Tuning a minibinder against an RskA domain protein

Target, a bacterial anti-sigma K factor RskA C-terminal domain-containing protein: MTKRRWRFAAAAIITLAAAGGVWRSCHTIGRVTAERDTLVARVEALEDTVATFLRAPTTQVIQIPVSTGGRVGSVTIFADSIRHRWLVRCDGLAPNARDQAYQLWFITDQGMATAAVMPMDQDKPMVIGLEMPGADQRVVGAAMSIEPRAGSATPTGPMVFRRLL

Starting minibinder, 73 residues: MKTYYVFIFKYDKDDEDPIYTLKEVSEEDLKKLKNAIKNGKYPKGYVEIREATTDKDKAVEAMLKYLKEKGLL

Modelled complex:
């Protein structure tokens, strides 16, 4: 290779490496910006949902610490007893085995009633809106257990929490 | 007749975290609650009124601010 051809080849390599670096940086910035905007929108939606829930005539907020898979997490319940609705946020729950799910229960004066069956496949916060059972079943608390993935009619697995309200 | 929006902490005997209540009450019921606390119906410090206002938006914002500070949002 002549010295002139070698210098053009080196400049071309440096130019392609710089262009590739800029392209990757632009792609990364675009991804990070989109992820940030998505997270901001999700946080704002959660705050708006909670604010709307708090405008009910009576709203209670209960935070329940939990431990799953050796991890510390929490279950937060926003309860509207007038409109018979709950909003439940779960943070820090360990992912379930593939054949298991968390099952949330209403504790009623007639026993335990299913509130939700929640397979946790990934380590993510979860927010769930719930309607309480009809007027014949007075909800007096909440519980969560680990159950088969399809759910159970009554609690059969380990209890994650049990809280009277 | 005035309607108040009251932000209340209620503590359990068993040292559990308090229940946070935002409640719409009449002026008469608010006076009854204040009197019950004053007259020792509850153990000292077990019921606390954090905010009482006729402005619903102010009460909701106070609750949201508190929930953010506690990491509940």
């Amino acid at each position: 290779m002549t010295k002139r051809r070698w210098r053009f080849a080196a400049a071309a390599i440096i130019t392609l490496a710089a262009a590739g670096g800029v392209w990757r940086s632009c792609h990364t910035i675009g991804r990070v910006t989109a992820e940030r905007d998505t997270l901001v929108a999700r946080v704002e939606a959660l705050e708006d949902t909670v604010a709307t829930f708090l405008r009910a005539p009576t709203t209670q907020v209960i935070q329940i610490p939990v431990s799953t898979g050796g991890r510390v997490g929490s279950v937060t319940i926003f309860a509207d007893s007038i409109r018979h609705r709950w909003l439940v946020r779960c943070d820090g729950l360990a992912p379930n085995a593939r054949d298991q799910a968390y099952q949330l229960w209403f504790i009623t004066d007639q026993g335990m009633a299913t509130a939700a069956v929640m397979p946790m496949d990934q380590d993510k916060p979860m927010v769930i809106g719930l309607e309480m059972p009809g007027a014949d079943q007075r909800v007096v608390g909440a519980a969560m257990s680990i159950e088969p993935r399809a759910g159970s009619a009554t609690p059969t697995g380990p209890m994650v929490f049990r809280r009277l309200l | 007749m005035k309607t108040y929006y009251v932000f209340i902490f209620k503590y359990d005997k068993d040292d559990e975290d308090p229940i946070y209540t935002l409640k719409e009450v009449s002026e008469e019921d608010l006076k009854k609650l204040k009197n019950a606390i004053k007259n020792g119906k509850y153990p000292k410090g077990y019921v606390e009124i954090r905010e009482a206002t006729t402005d619903k938006d102010k009460a909701v914002e106070a609750m949201l601010k508190y929930l953010k500070e506690k990491g509940l949002l």

The site on the target combines a helical surface, from L46 to R55, with a strand running from T58 to P65. P57 lies in the loop between them, and T76, F78, R89 and R163 contribute from other strands. All structures and binding outcomes here are computed predictions, with no affinity measurements behind them.

Each variant is compared with the current lead, meaning the best design so far. At first that is the starting sequence, which cannot be placed on the target with confidence.

1. What does V60K do? It puts a long, charged lysine in place of a valine in the binder's second helix, where no contacts are yet known. Prediction: the swap is expected to hurt. The variant has no reliable placement either, so there are no contacts to explain why.

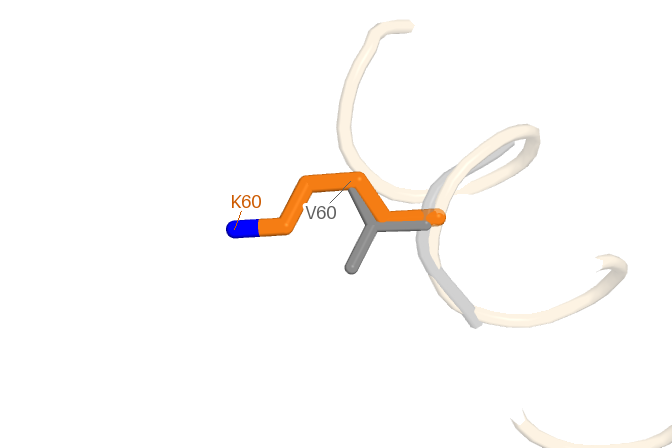
V60K, with the old binder overlaid on the new pose and no target residue near enough to draw; close-ups show old side chains in gray, new ones in orange and target residues in blue. Each close-up shows one of several predicted models, with close polar atoms joined by dashes; some don't hold up in repeat predictions, and the text doesn't count them.

2. How about L64E, one turn along the same helix? A hydrophobic leucine with no established target partner becomes an acid. Prediction: affinity is lower. The binding geometry remains uncertain and offers no explanation, and the starting design stays the lead.

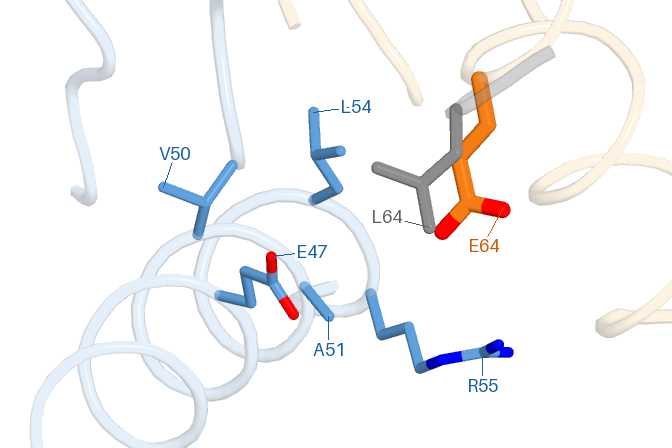
L64E beside target residues E47, V50, A51, L54 and R55.

3. What if P18K accompanies V60K? P18 sits in the binder's second strand and, like V60, has no known contacts. Prediction: affinity is much higher, and this becomes the current lead. The backbone of K18 hydrogen-bonds to that of target Q63, while K60 rests against target L54 and R55 and hydrogen-bonds to the R55 backbone. Since V60K alone does not help, removing the proline looks decisive. Proline lacks a backbone NH, so replacing it probably lets the binder's strand pair with the target's.

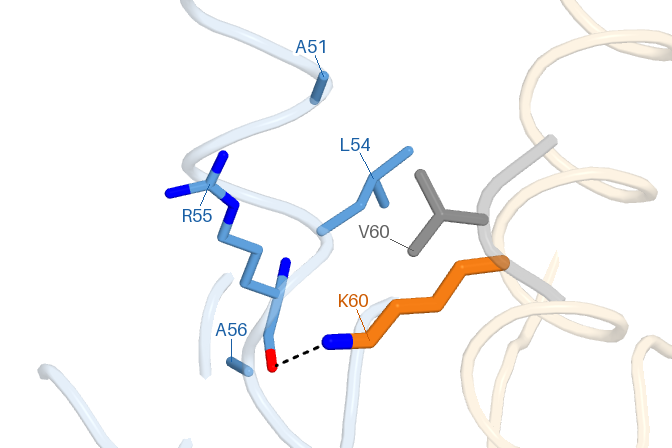
The V60K swap with target A51, L54, R55 and A56.

4. How do I19V and L72M fare together? Binder I19 lies against target Q60 and I62. L72, in the binder's tail, contacts target Q63 and T76, and its backbone hydrogen-bonds to R89. Prediction: the pair is expected to hurt badly. V19 keeps its partners, but M72 retains only Q63, and the bond to R89 passes to binder L73. A poorly seated tail is a plausible cause, though the swaps cannot be separated.

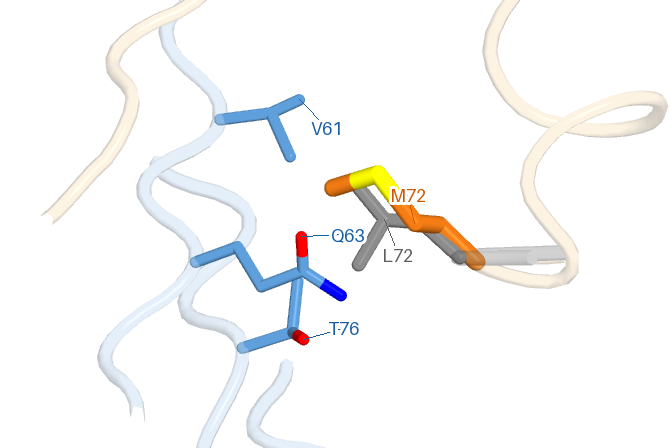
L72M near target V61, Q63 and T76, with the old binder overlaid on the new pose.

5. What happens with D15G and Y20S? Binder D15, in a loop, meets target R163 through packing, a salt bridge and a backbone hydrogen bond. Binder Y20 pairs its backbone with target V61 and also leans against it. Prediction: affinity falls sharply, and the complex is no longer modelled with confidence. Both swaps strip away side-chain surface, and glycine may loosen the loop, so either could be responsible.

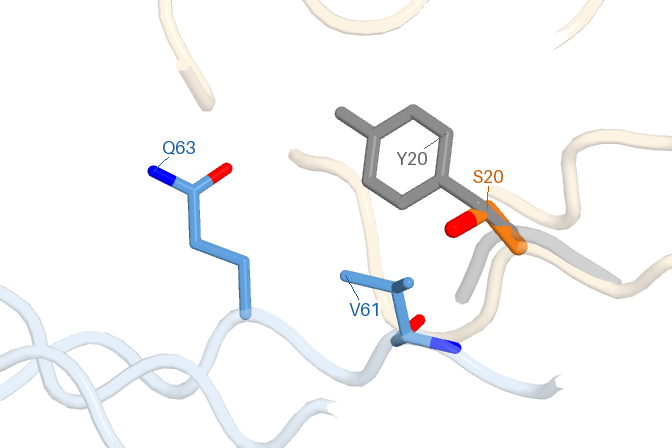
Y20S near target V61 and Q63, with the variant overlaid on the earlier design's pose.

6. And Y20T with K60L? This replaces the binder's ring beside target V61, along with the lysine that covers target L54 and R55 and bonds to the R55 backbone. Prediction: affinity is far lower, with no dependable pose. Threonine offers less surface than tyrosine, and leucine's side chain cannot donate a hydrogen bond. Either loss may matter.

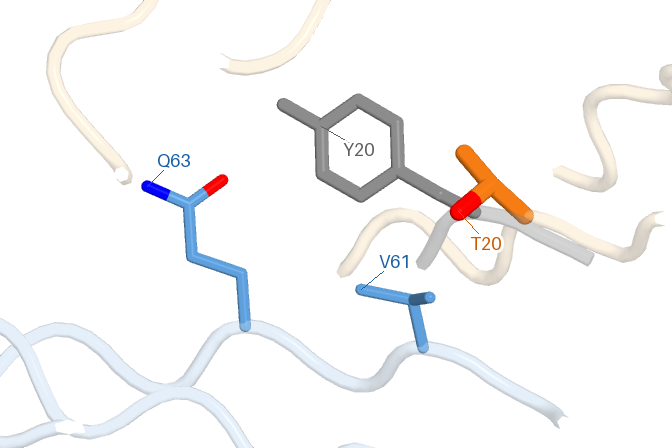
The Y20T swap beside target V61 and Q63.

7. What does D15T do on its own? The binder's aspartate has a salt bridge, a backbone hydrogen bond and close packing with target R163. Prediction: the swap is expected to help, and T15 joins the current lead. Only the packing against R163 remains, so the contacts do not explain the gain. Binder D17 also forms a salt bridge with R163, which may make an acid at position 15 dispensable.

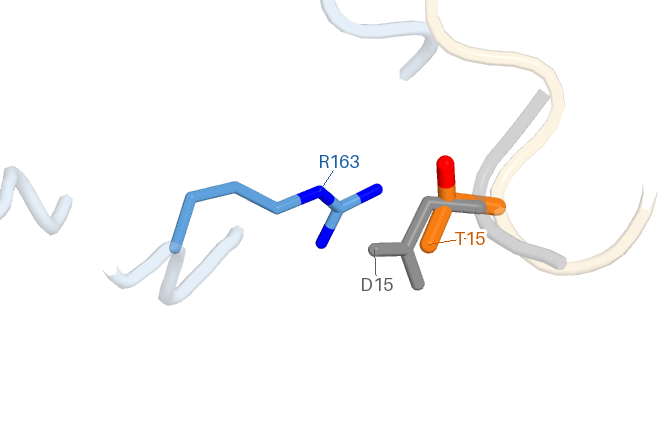
D15T next to target R163.

8. How does the helix respond to L64N? Binder L64 makes a hydrophobic contact with target L54, and asparagine is similar in size but polar. Prediction: affinity is about the same, and the lead keeps its leucine. N64 only grazes L54, and the binder shifts position. That adjustment may make up for the reduced contact.

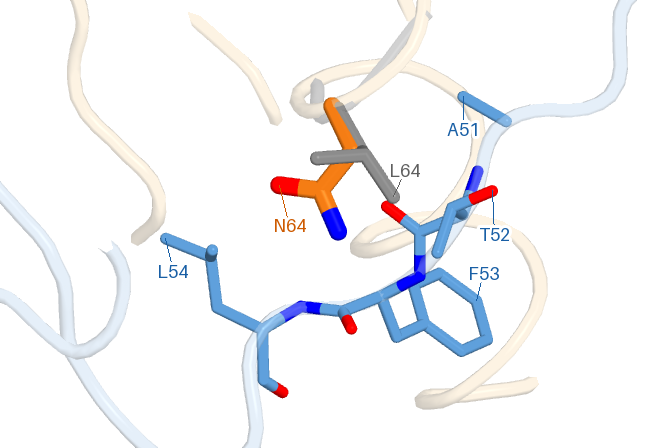
L64N with target A51, T52, F53 and L54, the old binder overlaid on the new pose.

9. What about Y20T by itself? Binder Y20 meets target V61 through both backbone pairing and packing. Prediction: this swap is expected to hurt. T20 preserves the backbone hydrogen bond but no longer covers V61. Threonine generally suits strands, so the cost probably comes from losing the ring's broad surface.

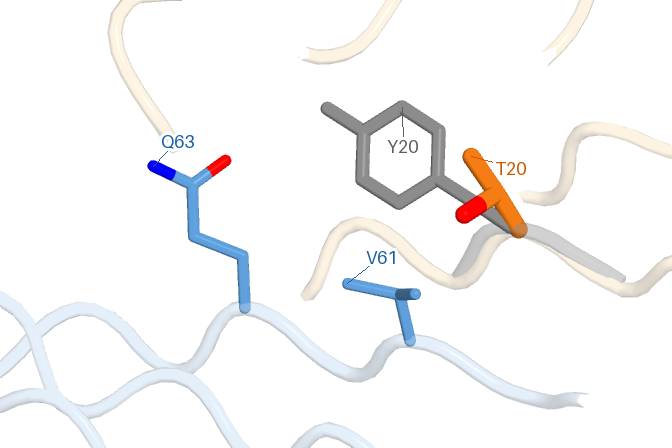
Y20T with target V61 and Q63.

10. What is the effect of K56A? This lysine in the binder's second helix only brushes target R55 and P57. Prediction: affinity is essentially unchanged, and K56 stays. Alanine makes no lasting contact with the target, which suggests that the lysine contributes little in this lead.

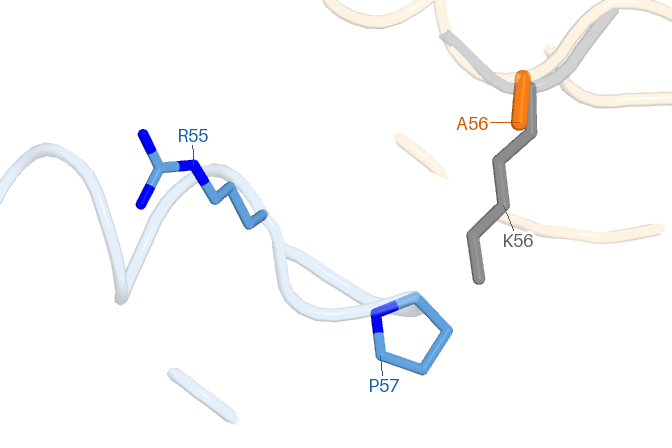
K56A near target R55 and P57.

11. What happens when K60R exchanges one basic residue for another? Binder K60 lies across target L54 and R55 and hydrogen-bonds to the R55 backbone. Prediction: affinity is higher, making this the current lead. R60 keeps the packing and bonds to the backbone of target A51 instead, despite sitting near the like charge of R55. Elsewhere, binder Y20 gains a hydrogen bond to target Q63, binder L22 meets target L54, and binder E24 pairs its backbone with target P57. Arginine's longer reach may seat the helix so that the neighboring strand fits more fully.

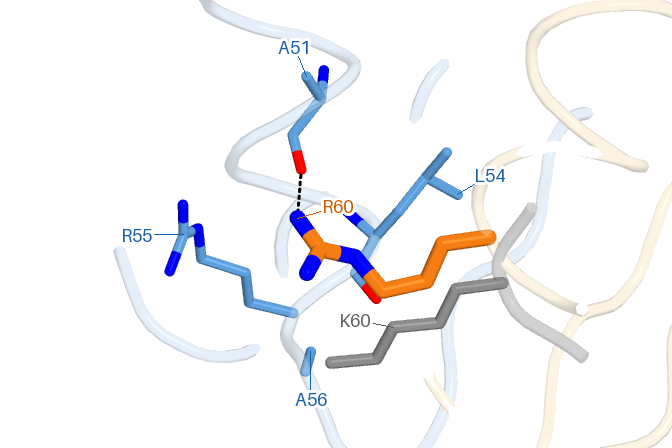
K60R with target A51, L54, R55 and A56.

12. How does I19V combine with R60Y? Binder I19 touches target Q60 and I62, while binder R60 covers target L54 and R55 and bonds to the A51 backbone. Prediction: together they are expected to hurt. V19 reaches only I62, and Y60 keeps the packing without the hydrogen bond. Binder L22 and M63 leave target L54, and binder E24 unpairs from target P57. The interface seems to loosen, though neither swap can be singled out.

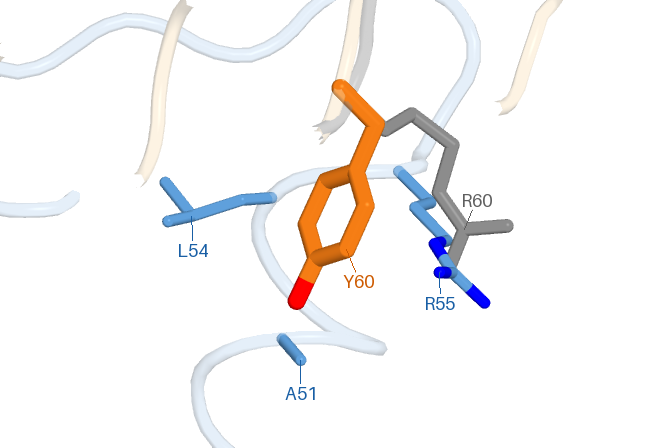
R60Y beside target A51, L54 and R55.

13. What does T21S change? This threonine in the binder's second strand has only glancing contact with target T59 and Q60. Prediction: affinity is lower. Serine touches them just as lightly, but other contacts disappear: binder L22 with target L54, binder K56 with target R55, and binder G71 with target R89. The effect looks indirect, perhaps because branched threonine holds a strand in shape better than serine.

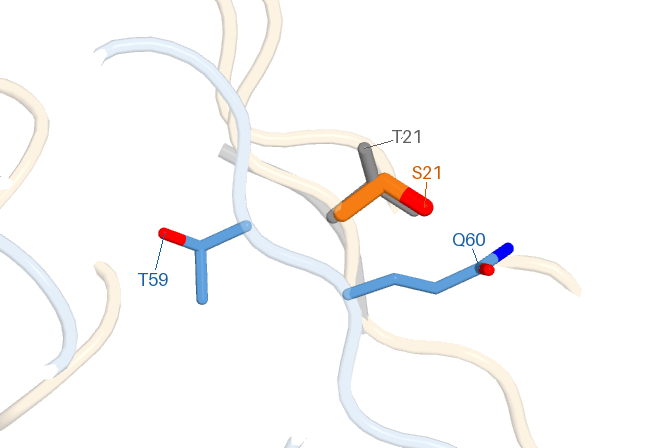
T21S near target T59 and Q60.

14. What about D17Y with L67V? Binder D17 lies against target I64 and R163, forming a salt bridge with the arginine. L67, on the binder's second helix, contacts target V61. Prediction: affinity drops steeply, and the placement becomes unreliable. Tyrosine removes the complementary charge, while valine is shorter and less suited to a helix. The damage could come from either or both.

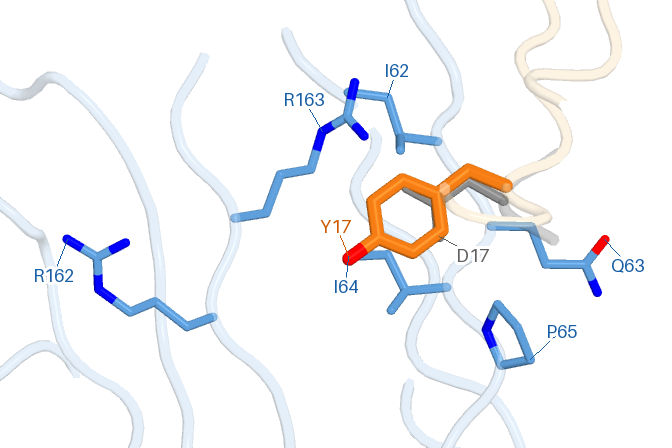
D17Y with target I62, Q63, I64, P65, R162 and R163.

15. How does T15S fare? It removes a methyl group from the binder threonine that rests against target R163. Prediction: the swap is expected to hurt. S15 trades that packing for a backbone hydrogen bond to R163. Binder D17 gains contact with target I62, but binder L22 and E24 lose their hold on target L54 and P57. Since threonine outperforms both serine and aspartate, its branched shape may suit this loop.

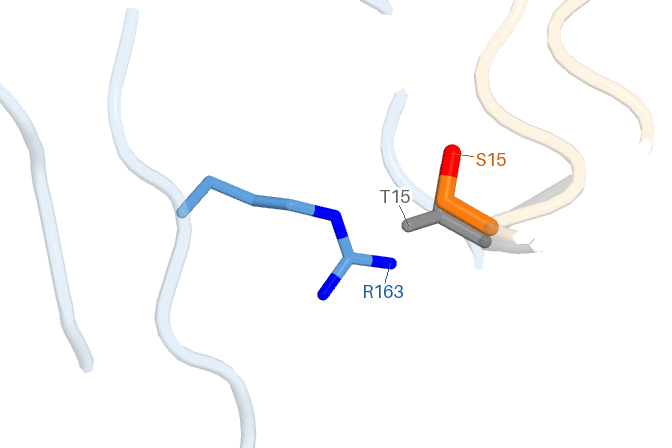
T15S next to target R163.

16. What do D17E and K18R do together? Both preserve charge. Binder D17 touches target I64 and forms a salt bridge with R163, while binder K18 pairs its backbone with target Q63. Prediction: affinity holds roughly level, and the lead is unchanged. The new residues reproduce these interactions, although binder T15 slips off R163. An acid at 17 and an available backbone at 18 seem to matter more than exact side-chain length.

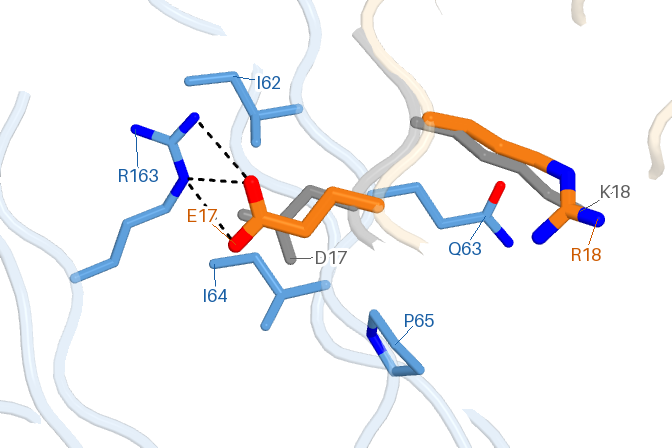
D17E and K18R with target I62, Q63, I64, P65 and R163.

17. And K23W with L72Q? Binder K23 rests on target T58. Binder L72 contacts target Q63 and T76, with a backbone bond to R89. Prediction: affinity is much lower. W23 finds no stable partner, while Q72 hydrogen-bonds to Q63 and T76 and keeps the R89 bond, but stops packing against T76. Binder Y20 loses its bond to target Q63, and binder L22 and E24 lose target L54 and P57. The new hydrogen bonds apparently cannot offset these losses, whichever swap causes them.

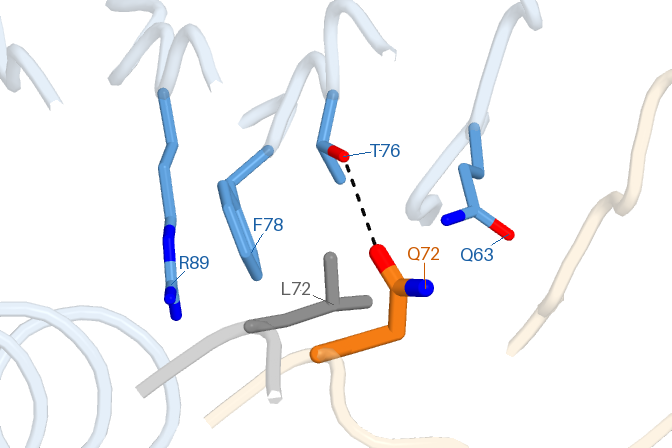
L72Q among target Q63, T76, F78 and R89.

18. What does K23N do alone? A short amide replaces the binder lysine that reaches target T58. Prediction: it is expected to hurt. N23 makes no persistent target contact. Binder T21 settles against target Q60, but binder I19 leaves it, and binder L22 and E24 again part from target L54 and P57. Like tryptophan, asparagine lacks lysine's long, flexible chain, which may help secure this end of the strand.

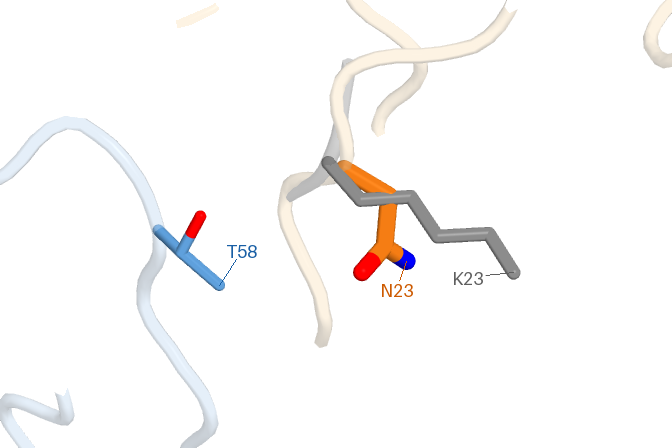
K23N near target T58, with the old binder overlaid on the new pose.

19. What happens with K18P in the current lead? This restores the starting residue where the binder's backbone hydrogen-bonds to target Q63. Prediction: affinity is far lower, and no convincing pose remains. Because the swap is made alone, it supports the inference from variant 3 that proline here obstructs strand pairing.

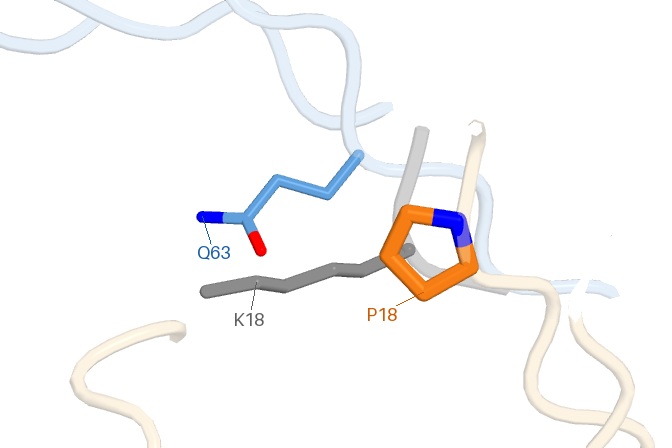
K18P beside target Q63.

The best design overall is variant 11, which differs from the start by D15T, P18K and V60R. Its predicted affinity is much higher than the starting design's, and its interface is modelled with confidence.

Final sequence: MKTYYVFIFKYDKDTEDKIYTLKEVSEEDLKKLKNAIKNGKYPKGYVEIREATTDKDKAREAMLKYLKEKGLL

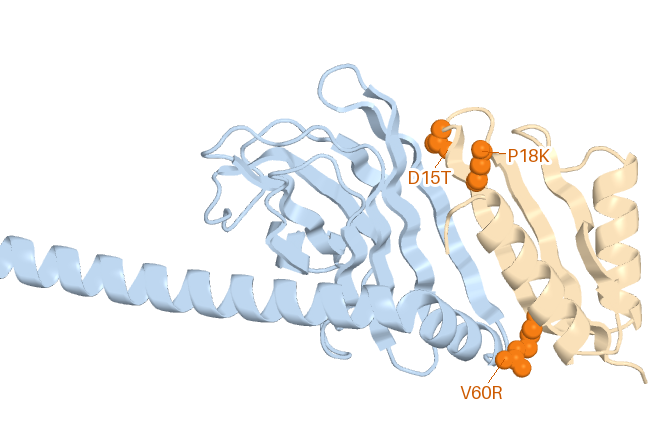
The final complex, with the target in pale blue, the binder in pale orange and the side chains that differ from the start as orange spheres.

So what does this target want? Above all, the predictions favor a partner strand, with binder residues 18, 20, 22 and 24 pairing their backbones with target Q63, V61, T59 and P57. Position 18 takes lysine, and apparently arginine, but proline should be avoided. Along that strand, the models prefer tyrosine's ring at 20 over target V61, branched threonine at 21, and lysine's long chain at 23 against target T58. Near target R163, they favor threonine at 15 and an acid at 17.

On the binder's helix, the preferred residue at 60 is arginine, which can both cover target L54 and R55 and hydrogen-bond to the A51 backbone. Binder M63 and L67 add hydrophobic contact with target V61, and binder K68 forms a salt bridge with target E47. Positions 56 and 64 look more forgiving. In the tail, binder L72 meets target Q63 and T76, while binder L73 meets target L46, V50 and F78.

Keeping binder I19, L67 and L72 is the cautious choice, although their replacements appear only alongside other swaps. More generally, the predictions discourage trimming side chains along the paired strand, or trading close packing for a hydrogen bond that looks attractive in isolation.